# Nanobody variants against a bacterial polyketide cyclase family protein

A loop arginine, long and positively charged, stands beside the largely hydrophobic site considered here. The target is a bacterial protein of the polyketide cyclase / dehydrase and lipid transport family, and the binder is a nanobody. All structures and binding effects are computed, so experiments might show something different.

Target sequence: MTTIVRECVLDTSAADAWAVLRDPLGAGRAFAGVLVDVRLDGDVRHVTFAGGNLVQERIVAIDDARMRIAYTVVGGRFSHHHASMQVVPAADDRCRFVWISDFLPDELRSFAEPLVDAGCAAIVRNLRR

Starting nanobody: EVQLVESGGGVVQPGGSLRLSCAASGFTLEFNLMYWYRQAAGIERELIASIFLLDVKKYVDSVKGRFTISRDNSENTMYLQMNSLRAEDTGLYYCAKGRFSFTDLFTLSPTYDYWGQGTLVTVSS

Predicted starting complex, target first:
């Protein structure tokens, strides 16, 4: 299985969460604690992880109608990678954050999954009113 | 060089408590997925708990509510607090650094699982 799906409830409106996420630089606020720096050069987002690794992500799509941003990791150990983050309105002026990652090779799942879990912990903590 | 040194094992009565320590050197514990395993005689090693960045923790059902994994990043040390110990908890307890780390996922450098020597926990009356 090469797909990781995670959903988190955010204590903020979908509109407010999307305002942060639709800006590729907004990942720095949303994922603070996992990321320590974010820069954008054209369509390539350069993220620095807390451990010092620099990773490049090409932004593939920003869809305001669906409140969905999609990106691919450039280089690294993935032979294929595509991911999307989507915000979906929920009850009580909250929202669900939906994060889907598809990749190869399959053996990277055991290492990617903890990073996605840490990212969910970060965004829940960081994007709240 | 990566090293993991467990300590804190010993003999304890059922219902008792122990705190295990795992001192790490050669890498930054905070940025790596870390595990506790245990091994009873004649049985395969069993993963019992893990901890990762932002205190994301997981436990096997048999220890939930009794064991707590934690870490002190300033001391580069991981802990396992074991409460309400039972005879079936007897075994050799290992800490481990996972094969790939948070920082290594995006590089081409090979990594390997690393294990300590283990610390013995005996629960007997």
């Amino acid at each position: 299985m090469t797909t990781i799906v995670r959903e988190c409830v955010l204590d903020t409106s979908a509109a407010d969460a999307w305002a942060v996420l639709r800006d590729p630089l907004g990942a720095g606020r949303a994922f603070a604690g996992v990321l320590v720096d974010v820069r954008l050069d054209g369509d390539v987002r350069h993220v620095t992880f807390a451990g010092g690794n620099l990773v490049q992500e090409r932004i593939v799509a920003i869809d305001d109608a669906r409140m969905r941003i999609a990106y691919t990791v450039v280089g690294g150990r993935f032979s294929h990678h595509h991911a999307s983050m989507q915000v979906v309105p929920a009850a009580d002026d909250r929202c669900r954050f939906v994060w889907i990652s598809d990749f190869l090779p399959d053996e990277l799942r055991s290492f990617a999954e903890p990073l996605v879990d840490a990212g969910c912990a970060a965004i829940v903590r960081n994007l709240r009113r | 060089e990566v090293q993991l040194v467990e300590s804190g094992g010993g003999v304890v009565q059922p219902g008792g408590s122990l705190r295990l320590s795992c001192a790490a050197s050669g890498f930054t514990l905070e940025f790596n997925l870390m595990y506790w395993y245990r091994q009873a005689a004649g049985i395969e090693r069993e993963l019992i708990a893990s901890i990762f960045l932002l205190d994301v923790k997981k436990y096997v059902d048999s220890v939930k509510g009794r064991f707590t994994i934690s870490r002190d990043n300033s001391e580069n040390t991981m802990y396992l607090q074991m409460n309400s110990l039972r005879a079936e908890d007897t075994g050799l307890y290992y800490c481990a650094k996972g094969r790939f780390s948070f920082t290594d996922l995006f590089t081409l450098s090979p990594t390997y699982d690393y294990w300590g020597q283990g610390t013995l926990v005996t629960v007997s009356s």

Numbering is sequential along each chain and follows no antibody scheme. Each variant is built on and compared with the template, the best design so far.

## The CDR2 edge and the middle of CDR3

Variant 1 combines V56K, K58H, T103Q and L108Y and is predicted to bind worse, so the starting design remains the template. There, binder V56 rests on target D117 and A118, binder K58 forms a salt bridge with D117, binder T103 grazes target N53, and binder L108 lies against target R77. Losing the salt bridge may outweigh any relief of repulsion between K58 and target R6, but the variant has no reliable pose and no mutation can be singled out.

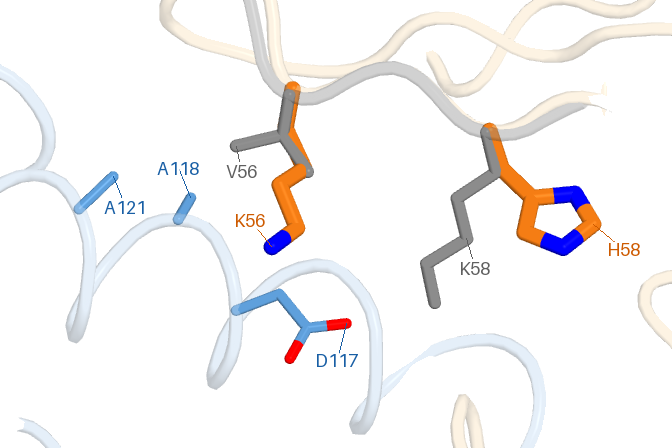
V56K and K58H laid onto the template's pose, with old side chains gray, new ones orange and target D117, A118 and A121 blue. Dashes in these pictures mark polar contacts in a single prediction; the text goes by what most predictions agree on, which may be fewer bonds.

With L105Y, variant 2, the modelled interaction gets stronger. The CDR3 leucine touches target L108, F111 and A112, whereas the tyrosine keeps F111 and reaches G76 and F78 in a target loop. An aromatic ring plausibly suits the space between the two phenylalanines in this pose. This variant becomes the template.

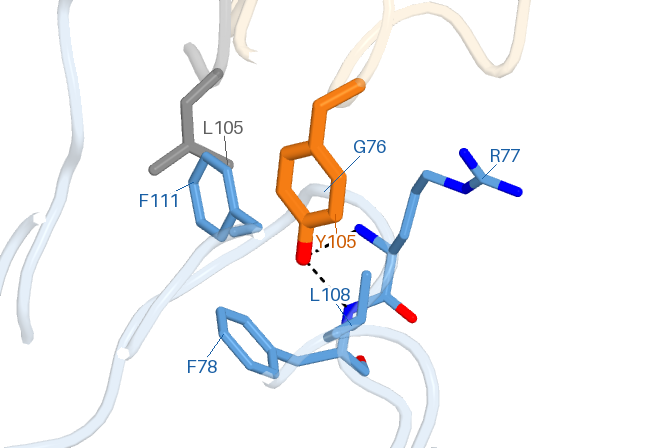
L105Y near target G76, R77, F78, L108 and F111, with the old binder laid onto the new pose.

Variant 3 carries D104Y, and computed binding goes down sharply. The aspartate has no stable contact with the target and the tyrosine cannot be placed with confidence, so contacts do not explain the loss. The template is unchanged.

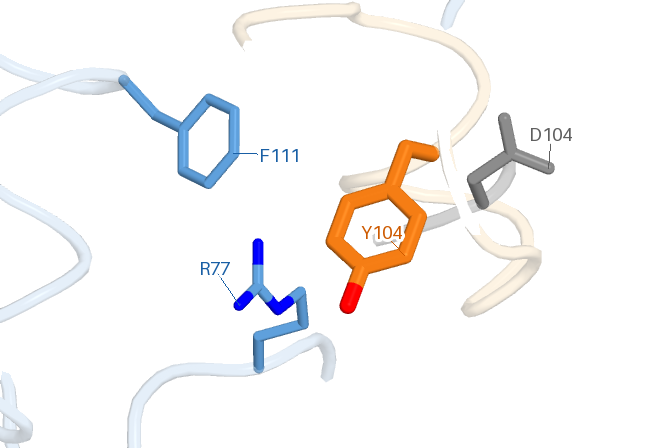
D104Y with target R77 and F111.

## The helical face and the arginine loop

F100G, variant 4, makes the modelled interaction much weaker and is dropped. In the template, this CDR3 phenylalanine leans on target F111. The variant's pose is uncertain, but glycine removes the ring and adds backbone freedom, either of which could unsettle the loop.

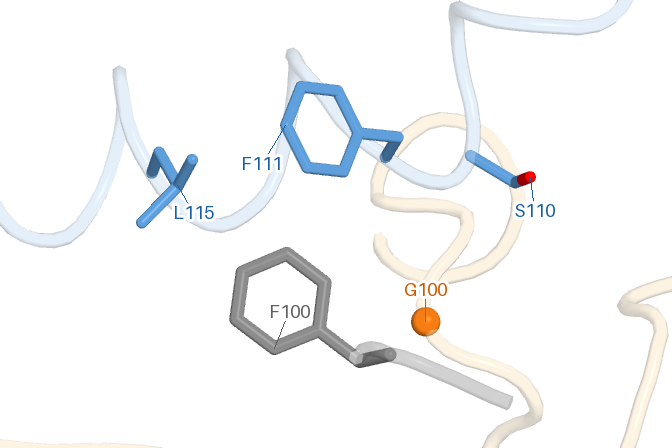
F100G laid onto the template's pose, beside target S110, F111 and L115.

Variant 5, F100Y, is also predicted to bind far worse and yields no dependable pose. Tyrosine retains the ring that meets target F111 and adds only a hydroxyl. Together with the glycine result, this suggests that the position needs bulk without a polar tip. Binder F100 stays.

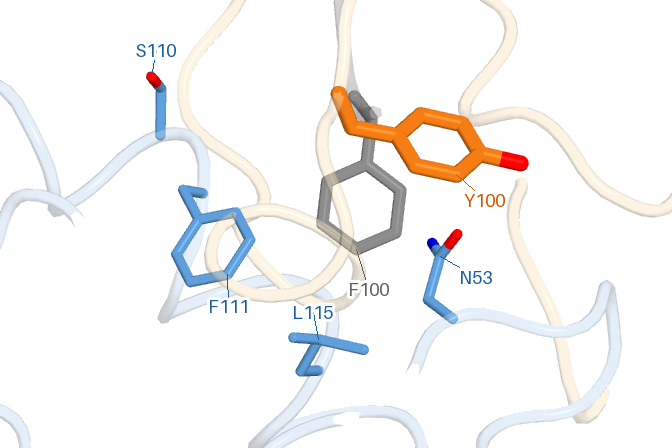
F100Y laid onto the template's pose, with target N53, S110, F111 and L115.

In variant 6, V56L, computed binding falls steeply. The CDR2 valine sits against target D117 and A118 on the helical face, while the leucine's placement is unresolved. A longer side chain may not fit so close to the helix, which would also be consistent with the lysine in variant 1. Valine is retained.

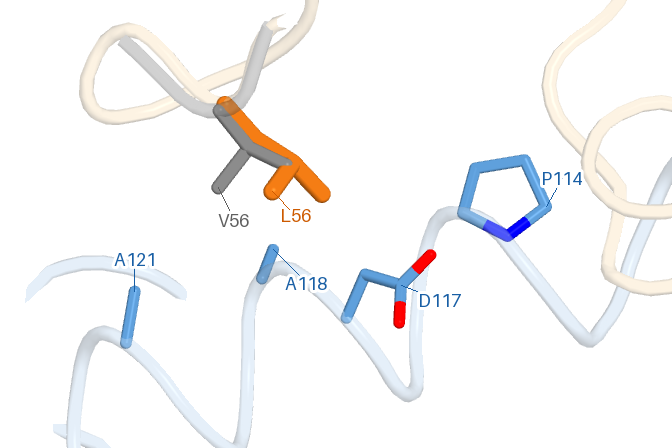
V56L laid onto the template's pose, facing target P114, D117, A118 and A121.

Variant 7 introduces L108D in CDR3 and is predicted to bind much worse. The leucine lies along target R77, and although aspartate could in principle pair with that arginine, no trustworthy complex emerges. The useful contact may be a close fit against the arginine's hydrocarbon stem, which a short carboxylate cannot supply. The template keeps its leucine.

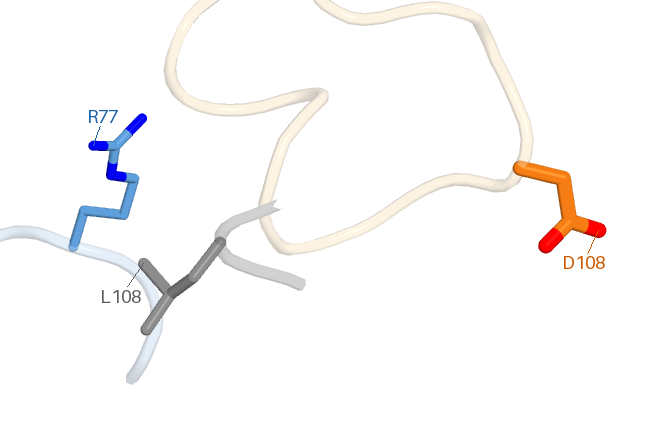
Binder L108D laid onto the template's pose, next to target R77.

## CDR3 and the hydrophobic patch

Variant 8 brings together F102Y, Y105N, F106Y and L108F, and the modelled interaction gets far weaker. In the template, binder F102 contacts target F49, N53, F111 and L115, and binder Y105 contacts target G76, F78 and F111. Binder F106 covers target V55, G75 and G76, while binder L108 meets target R77. Added polarity on this mostly apolar surface is a plausible cause, but the pose is unreliable and the mutations cannot be separated. None is kept.

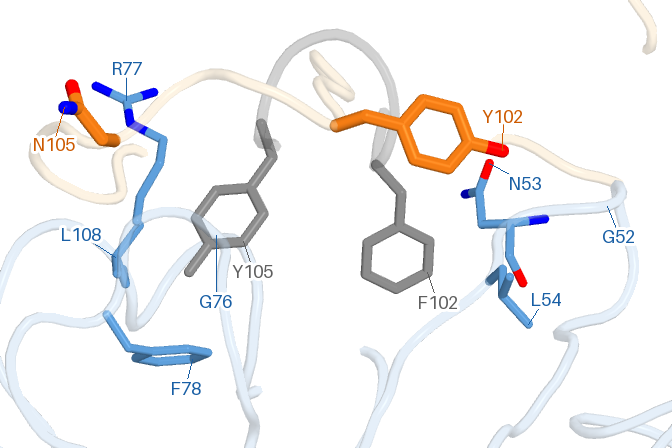
F102Y and Y105N laid onto the template's pose, among target residues including N53, G76, R77 and F78.

Variant 9 brings together F31Y, F102L, D104Y and Y105L, and computed binding goes up. In CDR1, Y31 rests on target A50 and G51 as the phenylalanine does. Binder L102 trades the former ring's contacts for target A50 and a backbone hydrogen bond with target N53, which binder Y104 only brushes. Position 105, leucine again, moves from target G76, F78 and F111 to F49, N53 and L115.

Elsewhere, binder F106 leaves target G76 and gains F78 and L115, binder T107 gains a backbone hydrogen bond with target R77, and binder F52 loses target L115. CDR3 appears to reseat as a unit, which may be why D104Y is tolerated here despite its result alone. All four mutations enter the template, with no individual credit.

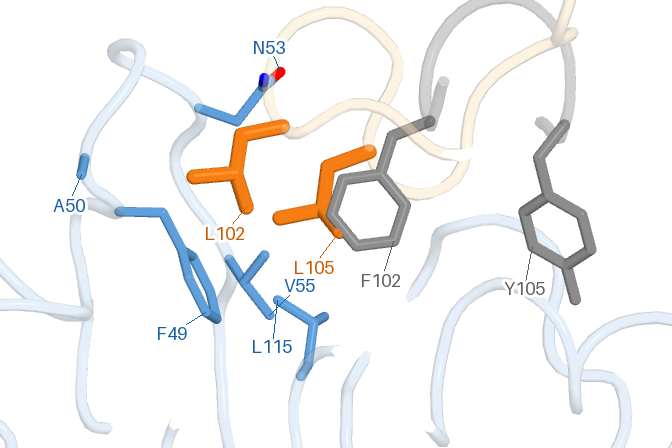
Y105L and F102L near target F49, A50, N53, V55 and L115, with the old binder laid onto the new pose.

## CDR1 and CDR2 along the helical face

For variant 10, L33G, the prediction is much worse binding, and the template stands. The CDR1 leucine presses on target P114, and the glycine variant has no well-defined pose. Proline's ring offers an apolar surface that presumably needs a side chain to cover it.

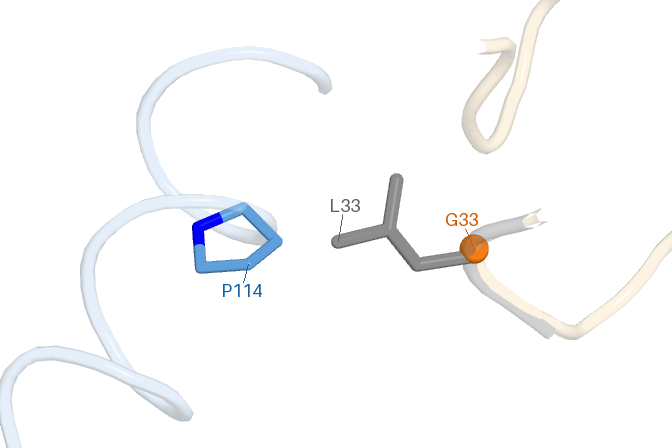
L33G laid onto the template's pose, opposite target P114.

L54D, variant 11, sends computed binding far down and is set aside. The CDR2 leucine nestles against target G33, A121 and A122, whose side chains offer nothing to a charge. The aspartate cannot be located reliably, but stripping water from it on such a surface would probably be costly.

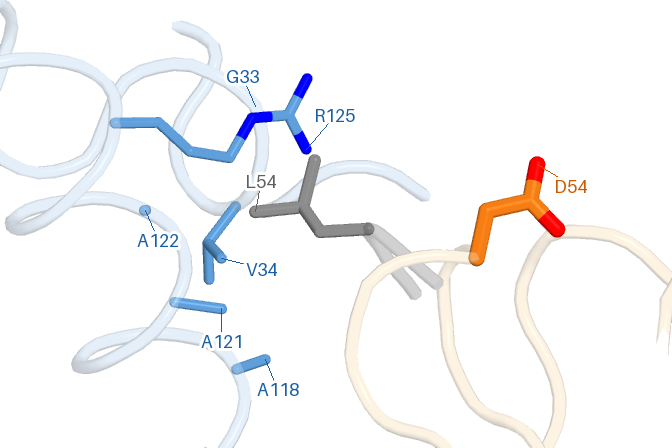
L54D laid onto the template's pose, with target G33, V34, A118, A121, A122 and R125.

Variant 12, L33I, is predicted to bind better and becomes the template. Isoleucine keeps the contact with target P114 and adds F111. Binder F52 and L102 also gain target F111, and F52 regains target L115. In exchange, binder L53, L54 and F100 lose target V34, G33 and F111, respectively. Branching nearer the backbone may let the surrounding side chains gather more snugly around F111.

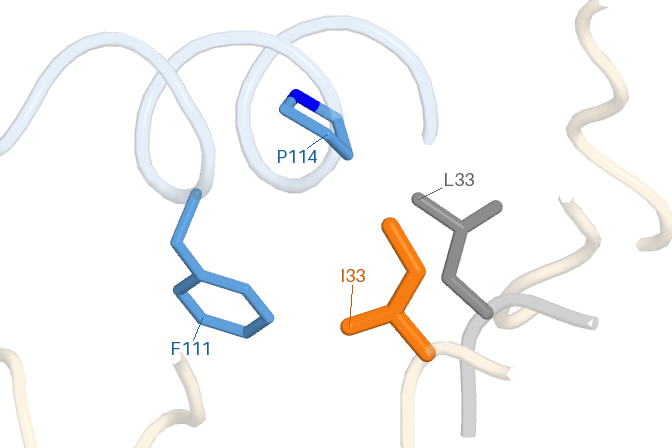
L33I with target F111 and P114.

## CDR1, CDR3 and the target loops

With I33Y, T107S, L108P and S109G, variant 13, the modelled interaction gets much weaker. Binder Y33 still touches target F111 and P114 and adds a hydrogen bond to the F111 backbone, but binder F52 and L102 lose F111. Binder S107, P108 and G109 each make a backbone hydrogen bond with target R77. Of their predecessors, S109 already does so, T107 makes only glancing contacts, and L108 packs against the arginine. Lost packing may outweigh the added hydrogen bonds, although no single mutation can be blamed. The template is unchanged.

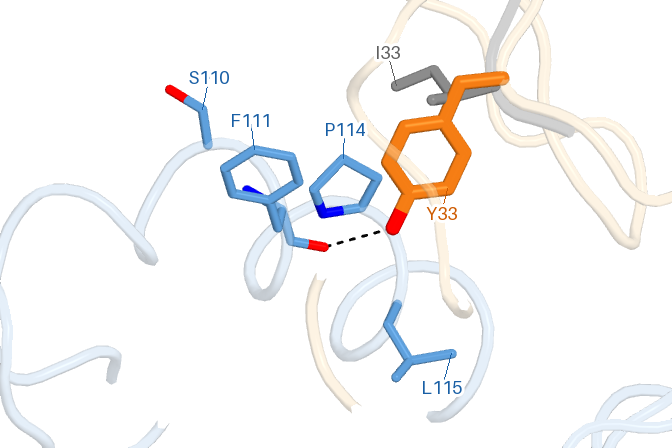
I33Y with target S110, F111, P114 and L115.

Variant 14 carries F106E, and computed binding drops by a large margin. The phenylalanine sits among target F49, V55, V73, F78 and L115, whereas the glutamate lies against target R77 in a shifted pose. Binder L53 and L54 recover target V34 and G33, but binder I33 and F52 lose target F111, and binder L102 loses target N53. A charge near the arginine seems a poor exchange for a ring in the hydrophobic patch, and F106 stays.

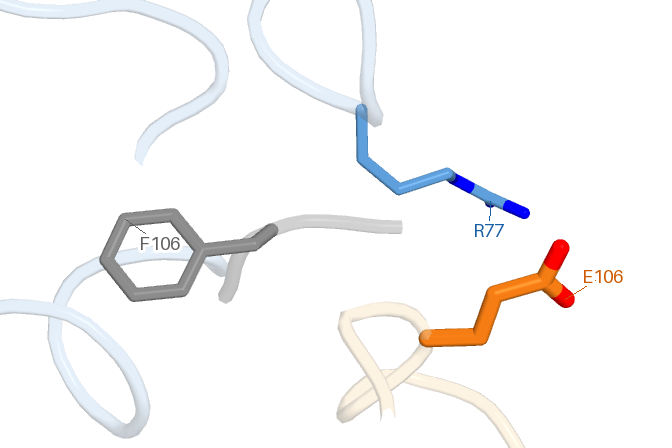
F106E beside target R77, with the old binder laid onto the new pose.

Variant 15, Y31F, is predicted to bind worse, so tyrosine is retained. Both rings rest on target A50 and G51, and these contacts do not explain the hydroxyl's advantage. Farther away, binder F52 and L102 lose target F111, and L102 also loses target N53. Binder L54 gains target G33, binder F100 gains target F111, and binder L108 adds a backbone hydrogen bond with target R77. The hydroxyl may act indirectly on how the loops settle.

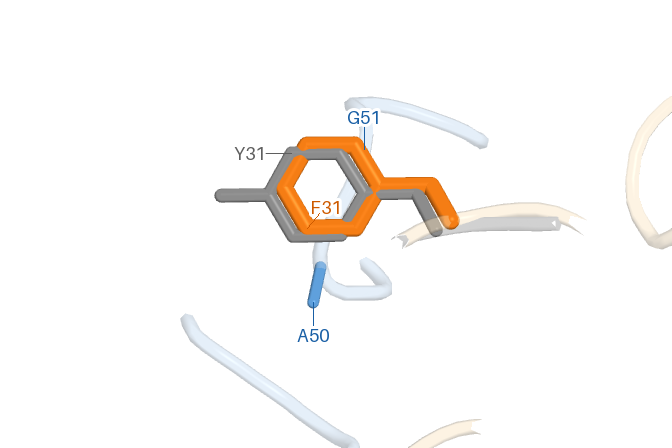
Y31F with target A50 and G51.

## The whole interface

The best design is variant 12, which differs from the start by F31Y, L33I, F102L and D104Y. It is predicted to bind far better than the starting nanobody, with moderate confidence in the modelled interface.

Final sequence: EVQLVESGGGVVQPGGSLRLSCAASGFTLEYNIMYWYRQAAGIERELIASIFLLDVKKYVDSVKGRFTISRDNSENTMYLQMNSLRAEDTGLYYCAKGRFSLTYLFTLSPTYDYWGQGTLVTVSS

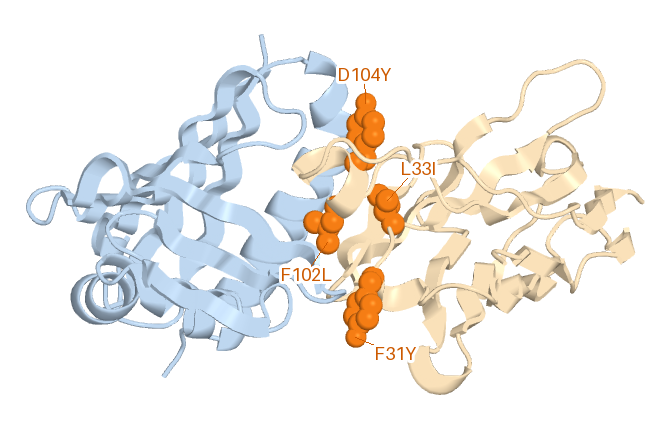
The final complex, with the target pale blue, the binder pale orange and side chains that differ from the start shown as orange spheres.

Along the target's helical face, the predictions favor closely fitted apolar side chains. Binder I33 and F52 share target F111 and P114, binder L54 covers target A121, A122 and R125, and the compact binder V56 meets target D117 and A118. Binder K58 adds a salt bridge to D117. Over the target's A50 and G51 loop, tyrosine is preferred to phenylalanine at binder position 31.

In CDR3, the favored arrangement places F106 in the hydrophobic patch, with L102 against target F49, N53, F111 and L115, and T103 hydrogen-bonded to N53. Target R77 is held by packing from binder Y104 and L108 and by backbone hydrogen bonds involving binder Y104, L105 and S109. In this final model, L105 lies on target F78, L108 and F111, and the preferred residues at 104 and 105 appear to depend on the rest of the loop.

The predictions disfavor acidic residues at binder positions 54, 106 and 108, glycine at 33 or 100, and even the modest enlargements V56L and F100Y. Overall, they favor well-fitted hydrophobic packing, with polar contacts that supplement it without displacing it.